The target is a copper-binding protein of the plastocyanin/azurin family from Burkholderiaceae. The site is a patch of surface loops that mixes small hydrophobic side chains with polar and charged ones.

Target sequence: MQGHMQTQTQSPNAAVIRNFMFMPMAMTVKAGSTVTWKNLDGEPHTVVNDAGMFRSAALDQNDTYQFRFDKPGIYKIFCGIHPNMKQTITVQ

The binder is a nanobody, and both chains are numbered sequentially, without an antibody numbering scheme.

Starting nanobody: QVQLQESGGGLVQPGGSLRLSCAASGTISSSSIMGWYRQAPGKERELVASIYYDGLAFYAESVEGRFTISRDNVKNTLYLQMNSLKPEDTAMYYCRDFYSNSWGQGTQVTVSS

Backbone model:
Amino acid sequence: MQGHMQTQTQSPNAAVIRNFMFMPMAMTVKAGSTVTWKNLDGEPHTVVNDAGMFRSAALDQNDTYQFRFDKPGIYKIFCGIHPNMKQTITVQ
Amino acid sequence: QVQLQESGGGLVQPGGSLRLSCAASGTISSSSIMGWYRQAPGKERELVASIYYDGLAFYAESVEGRFTISRDNVKNTLYLQMNSLKPEDTAMYYCRDFYSNSWGQGTQVTVSS
């Protein structure tokens, strides 16, 4: 059996929510990419774009939300339950 | 501080309908997101539906098309209209306000012939 070194790096299109923070707080993705958020906190969170383009359901622990970013631009994200939690996604 | 009280549960035959209510007291934020959870015996509590203050609603796949969540922000009351009920919908149903992290005590829904 061929040994395989498994890289543990996160996909550039993956984010997590932990300790009441989006991680990474800033990320860049290519236009046409789908970003996946996973809530690792025991408290529920949402993923909300501040321009009103999308809003997730309440995400319990280990729930995920996905959104496809087709247009280049800068997208500001926050949690609708905890509005001080913020993220910036640059699409290019 | 928000306090929540559910009502409207009961025993119903398969295919029947029930409407749950959740009266909220105290200060409700305009950033409020509310939801209904359910817990069947031996299962983990699961989110069934949630709703933003402005009425945008989300549903678990198992109930989509059969359940409707709504809210009255004047009366501070959350509703769950449950149609086409199945035995699998049998559970204790809980109201939650996510902003204040408040829970009701629950109302039992039993779907049995």

All structures here are computed, as is every verdict on whether a change strengthens, weakens or maintains binding.

In the starting model, the nanobody's CDR2 lies along target residues Arg55 to Ala57. Its Tyr52 also reaches Val48, and its Asp54 forms a salt bridge with Arg55. In CDR3, Arg96 touches target Pro44 and Phe98 sits against Pro44, Ala58 and Ile81, while framework Tyr37 hydrogen bonds to target Asp60. This design is the first baseline. Each mutant is built on the current baseline and replaces it only if predicted to bind better.

S31Y + F58I is predicted to be neutral. In CDR1, Ser31 only grazes target Gly80, whereas the longer tyrosine reaches Pro83, and nearby Ile33 settles against target Ile81. In CDR2, isoleucine covers target Ser56 and Ala57 as phenylalanine did. The extra contacts bring no net gain, so the baseline stays.

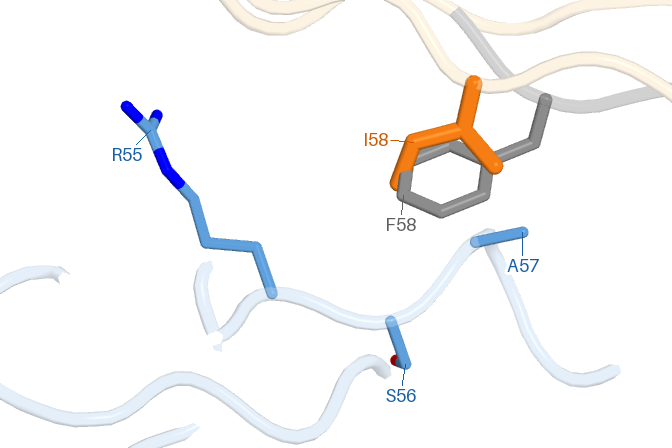
F58I beside target Arg55, Ser56 and Ala57, with the old side chain in gray, the new one in orange and target residues in blue. In every panel, a dashed line is a polar contact in that particular model; only those that persist from model to model count as bonds in the text.

With I33T + D54I, the predicted effect is strongly negative, and the mutant cannot be placed reliably on the target. Isoleucine at 54 removes the negative charge that paired with target Arg55. Threonine at 33 puts a smaller, more polar group near target Thr46, Gly80 and Ile81. Losing the salt bridge is a plausible cause, but the two changes cannot be separated.

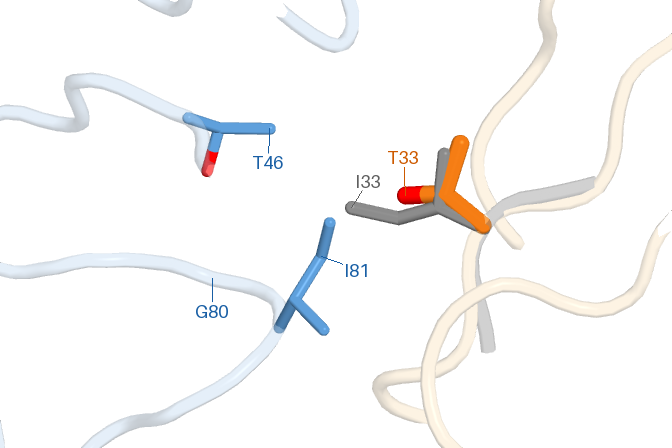
I33T laid onto the baseline pose, near target Thr46, Gly80 and Ile81.

Y52D, in CDR2, is predicted to bind far worse and yields no dependable complex. Tyr52 rests against target Val48 and Arg55 and hydrogen bonds to the Ser56 backbone. Aspartate might seem a good partner for the arginine, but it is probably too short to replace either the ring's packing or the hydrogen bond.

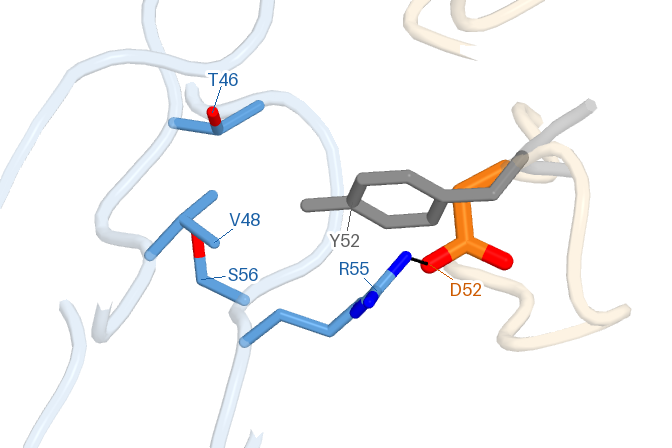
Y52D with target Thr46, Val48, Arg55 and Ser56.

S31Y + L56Y + F98L improves the modelled interface and becomes the baseline. Tyr31 again reaches target Pro83 as Ile33 meets Ile81. Tyr56 takes over from leucine against target Arg55, offering a flat ring of the kind arginine often favors. Leu98 retains phenylalanine's partners, Pro44, Ala58 and Ile81, with less bulk. The unchanged Tyr52 now also touches target Thr46 and hydrogen bonds to it, suggesting a closer overall fit, though no single change can take the credit.

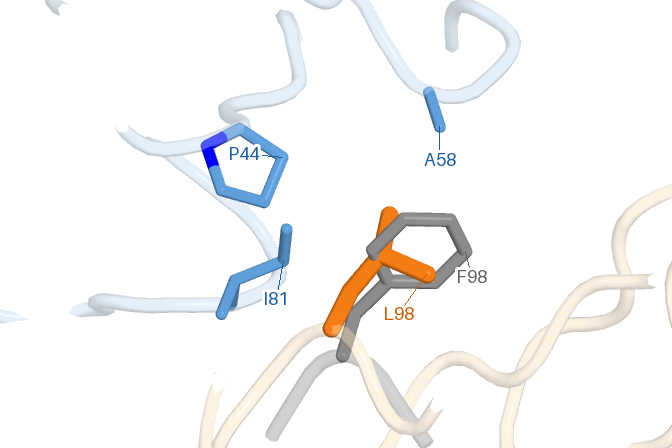
F98L among target Pro44, Ala58 and Ile81.

Y31N + L98I is predicted to be strongly deleterious. Asn31 loses target Pro83 and merely brushes Gly80. Ile98 keeps Pro44 and Ala58 but loses Ile81, perhaps because isoleucine branches closer to the backbone than leucine. The damage spreads to unchanged nanobody residues: Tyr52 lets go of Thr46, and Tyr37 of Asp60.

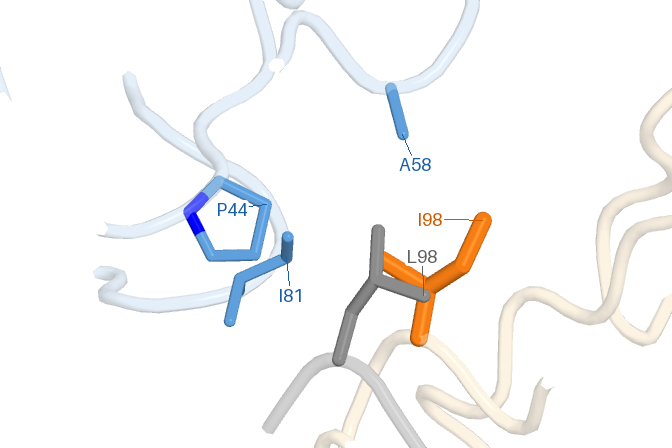
L98I among target Pro44, Ala58 and Ile81.

Under Y31N + I33N + Y56K, the modelled interface deteriorates sharply, leaving no trustworthy binding orientation. The asparagines replace the CDR1 side chains that covered target Pro83 and Ile81, and lysine brings a positive charge next to target Arg55. Lost hydrophobic contact and charge repulsion could both contribute.

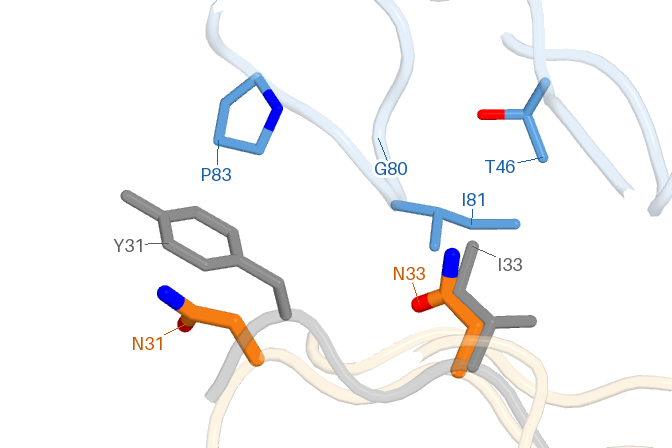
I33N and Y31N laid onto the baseline pose, near target Thr46, Gly80, Ile81 and Pro83.

I33L is predicted to bind much worse. Leucine keeps isoleucine's contact with target Ile81 and even adds Ala58, so the contacts do not explain the result. Swapping one isomer for another need not be a harmless change.

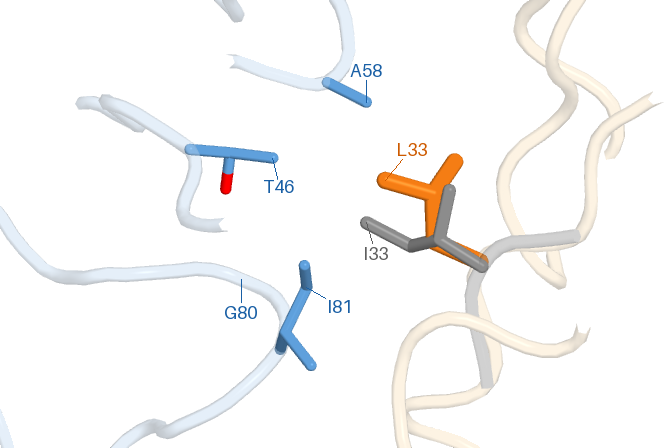
I33L with target Thr46, Ala58, Gly80 and Ile81.

For Y52H, the predicted effect is strongly negative, with no reliable placement of the nanobody. Histidine is aromatic and can form hydrogen bonds, but its smaller ring probably cannot span target Thr46, Val48, Arg55 and the Ser56 backbone as tyrosine does.

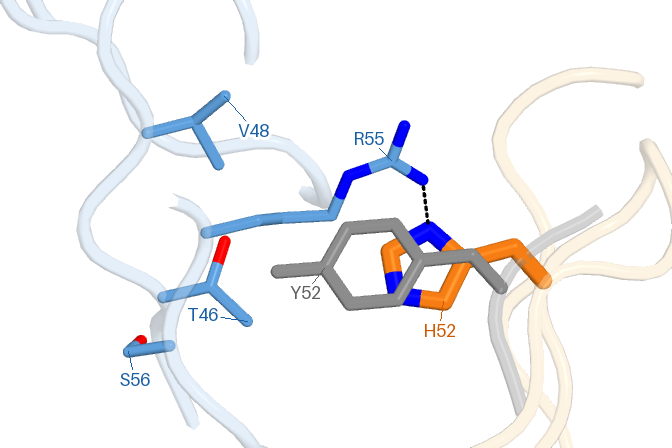
Y52H with target Thr46, Val48, Arg55 and Ser56.

Y31F + Y52L is predicted to bind far worse, and the complex is again uncertain. Phe31 retains a ring that could meet target Pro83, whereas the Leu52 side chain offers neither a ring nor a hydrogen bond to Thr46 or Ser56. Given the single changes already made there, position 52 is the likelier cause.

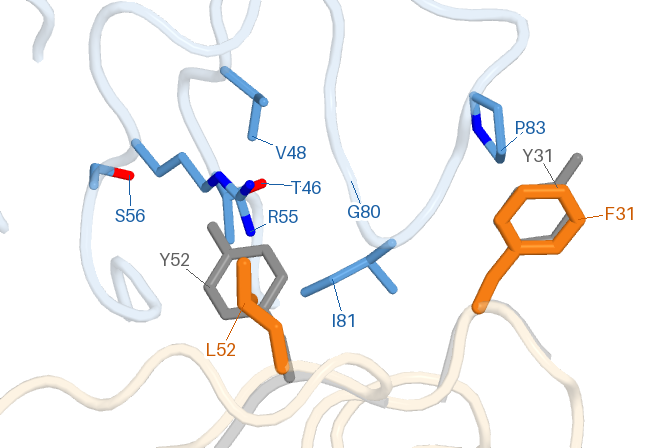
Y52L and Y31F with target Thr46, Val48, Arg55, Ser56, Gly80, Ile81 and Pro83.

Y52N + R96F is predicted to be highly deleterious and gives no credible bound model. Asparagine is polar but lacks tyrosine's reach and broad face. In this baseline, Arg96 touches target Pro44 and forms a salt bridge with Asp60, which phenylalanine cannot do. Either loss might be enough.

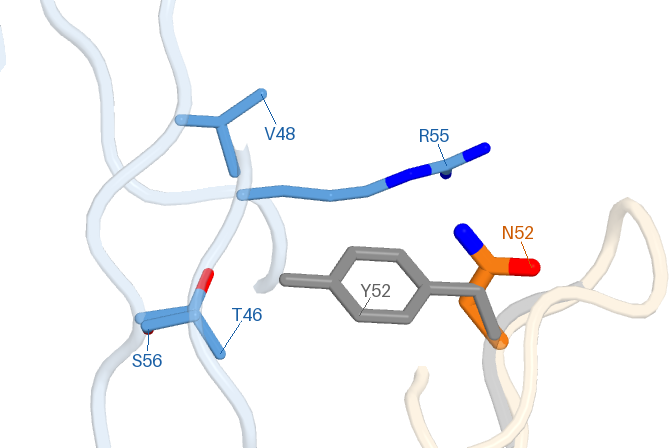
Y52N laid onto the baseline pose, near target Thr46, Val48, Arg55 and Ser56.

Y31L + F58S + Y99Q leaves predicted binding about the same and is not kept. Leu31 still meets target Pro83, and Gln99 in CDR3 touches Ile81 as tyrosine did. Ser58 retains only Ala57 from phenylalanine's contacts with Arg55, Ser56 and Ala57. Possibly in compensation, the nanobody's Ile33 gains target Gly80 and its Ser50 hydrogen bonds to the Ala58 backbone. None of these three rings appears essential.

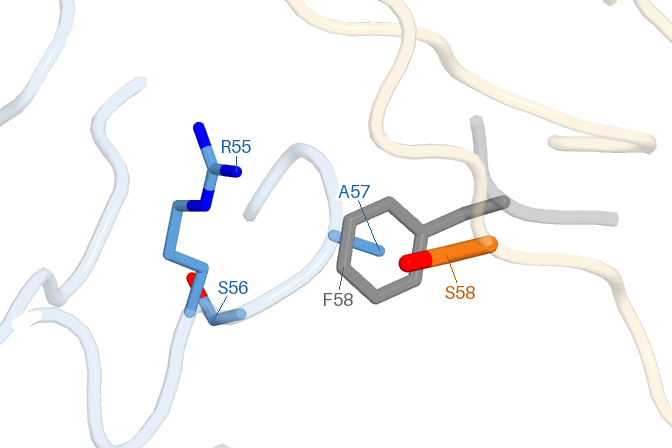
F58S beside target Arg55, Ser56 and Ala57.

With Y31R + Y52G + L98F, the modelled interface deteriorates severely and no convincing arrangement emerges. Arginine places a charge by target Pro83, and Phe98 restores the starting residue against Pro44, Ala58 and Ile81. Glycine removes the side chain at 52 altogether, which is probably the most damaging of the three.

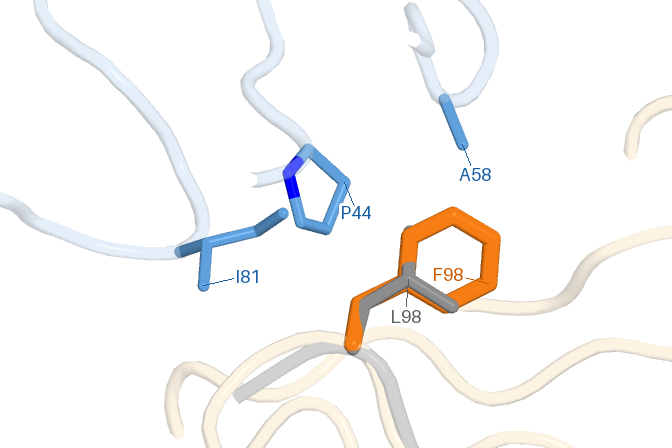
L98F laid onto the baseline pose, among target Pro44, Ala58 and Ile81.

F58L is predicted to be beneficial and becomes the baseline. Leucine gives up phenylalanine's contact with target Arg55 but keeps Ser56 and Ala57. Elsewhere on the nanobody, Ile33 gains target Gly80, Leu47 meets Ala58 and Ser50 meets Ala57. Leucine may let the surfaces settle closer while still covering this stretch. Smaller size alone is no guarantee, since the mutants carrying isoleucine or serine here, alongside other changes, were neutral.

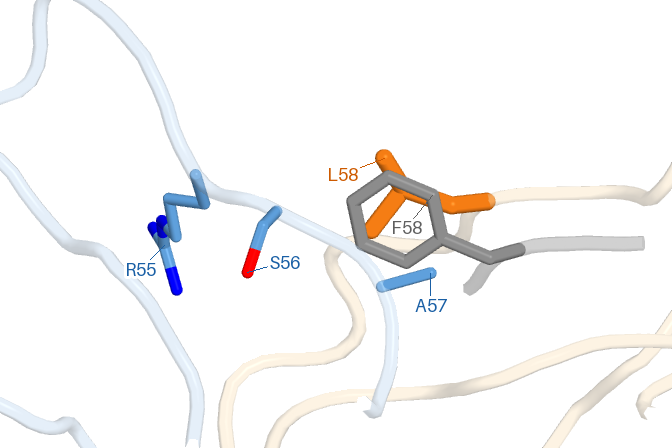
F58L beside target Arg55, Ser56 and Ala57.

I33L, now made on this baseline, is predicted to bind worse. Leucine holds target Ile81 but loses Gly80. The nanobody's Ser50 also loses both its contact with Ala57 and the hydrogen bond it makes to the Ala58 backbone in the baseline. The altered CDR1 shape seems to disturb CDR2's hold on the target.

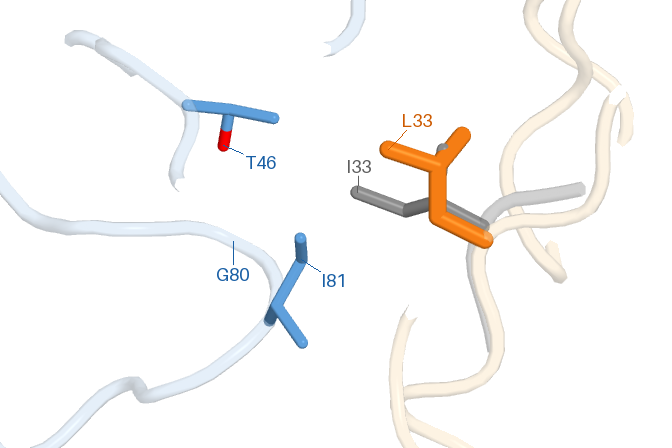
I33L with target Thr46, Gly80 and Ile81.

For I33L + S50N, the predicted effect is positive, and the pair is carried forward. Leu33 exchanges target Gly80 for Ala58 while keeping Ile81. Asn50, in CDR2, preserves serine's contact with Ala57 and hydrogen bond to the Ala58 backbone, both lost with I33L alone. The gain comes even though Tyr37 loses its hydrogen bond to target Asp60, Leu47 leaves Ala58 and Arg96 leaves Pro44.

Because this mutant differs from the previous one only at 50, asparagine is what turns the loss into a gain, perhaps by reaching the backbone where serine no longer can. S50N is not tested alone, so whether it needs Leu33 is unknown.

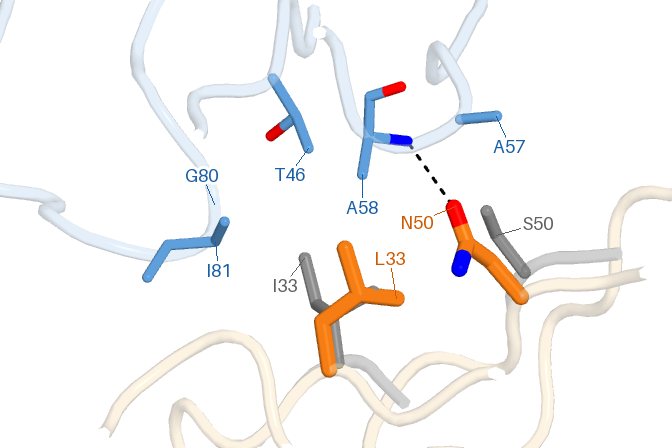
I33L and S50N with target Thr46, Ala57, Ala58, Gly80 and Ile81.

L98M is predicted to be neutral, so leucine stays. Flexible, hydrophobic methionine meets the same target residues, Pro44, Ala58 and Ile81. The nanobody's Tyr37 regains its hydrogen bond to Asp60, without any clear benefit.

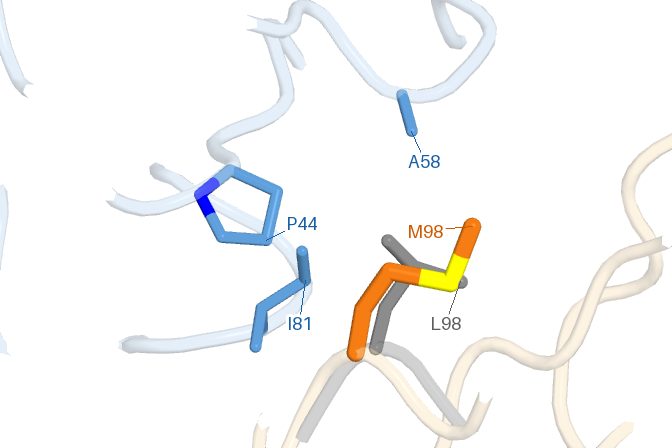
L98M among target Pro44, Ala58 and Ile81.

N50W is predicted to bind far worse, and its position on the target becomes uncertain. Asn50 lies against target Ala57 and the Ala58 backbone. A bulky indole probably cannot fit there or reproduce the hydrogen bond.

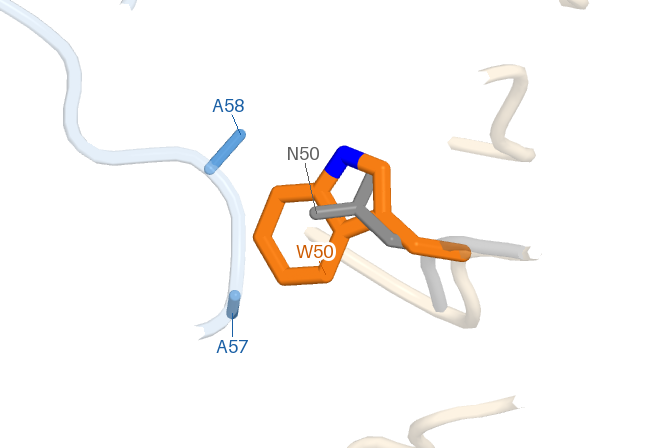
N50W beside target Ala57 and Ala58.

L98W + N101L makes the modelled interface deteriorate greatly. Trp98 keeps target Pro44 and Ala58 and hydrogen bonds to Asp60, as does Tyr37, but it loses Ile81. Also in CDR3, Leu101 rests against Pro44, which asparagine hardly reached. The loss of Ile81 echoes the mutant carrying Ile98 and may outweigh the new contacts, although neither change at 98 is tested alone.

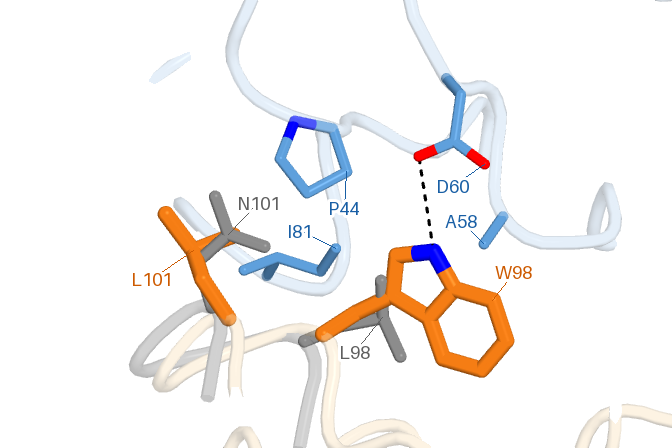
L98W and N101L with target Pro44, Ala58, Asp60 and Ile81.

The best design overall is S31Y + I33L + S50N + L56Y + F58L + F98L. It is predicted to bind far better than the starting nanobody, and its interface is modelled with confidence.

Final nanobody: QVQLQESGGGLVQPGGSLRLSCAASGTISSYSLMGWYRQAPGKERELVANIYYDGYALYAESVEGRFTISRDNVKNTLYLQMNSLKPEDTAMYYCRDLYSNSWGQGTQVTVSS

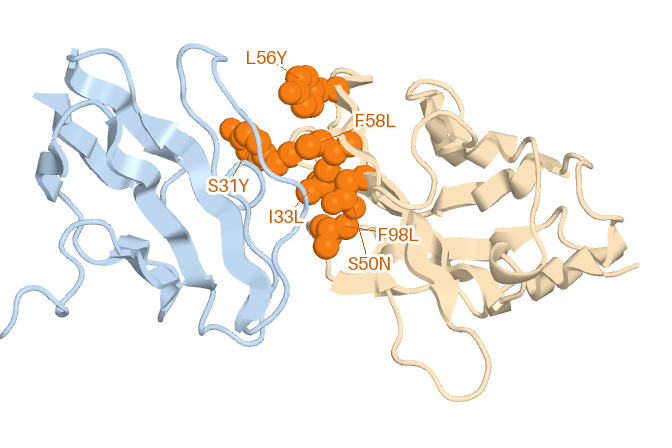
The whole final complex, with the target in pale blue, the nanobody in pale orange and side chains that differ from the start as orange spheres.

The predictions favor a binder anchored by Tyr52, which spans target Thr46, Val48 and Arg55 and hydrogen bonds to Thr46 and the Ser56 backbone. Every mutant that replaces it fares far worse. Around it, the favored design has Asp54 and Tyr56 at target Arg55, a compact hydrogen-bonding side chain at 50 for the Ala58 backbone, leucine at 58 over Ser56 and Ala57, and Arg96 paired with target Asp60. The two salt bridges look worth keeping, though each is removed only alongside another change.

On the hydrophobic side, the models favor leucine or methionine at 98, touching target Pro44, Ala58 and Ile81 together. They favor an aliphatic residue at 33 against Ile81, with leucine succeeding only in the company of Asn50. Position 31 accepts tyrosine or leucine against Pro83, and position 99 accepts tyrosine or glutamine against Ile81. The predictions argue against bulk at 50, short polar residues at 33, a positive charge beside target Arg55, and any side chain at 98 that gives up Ile81.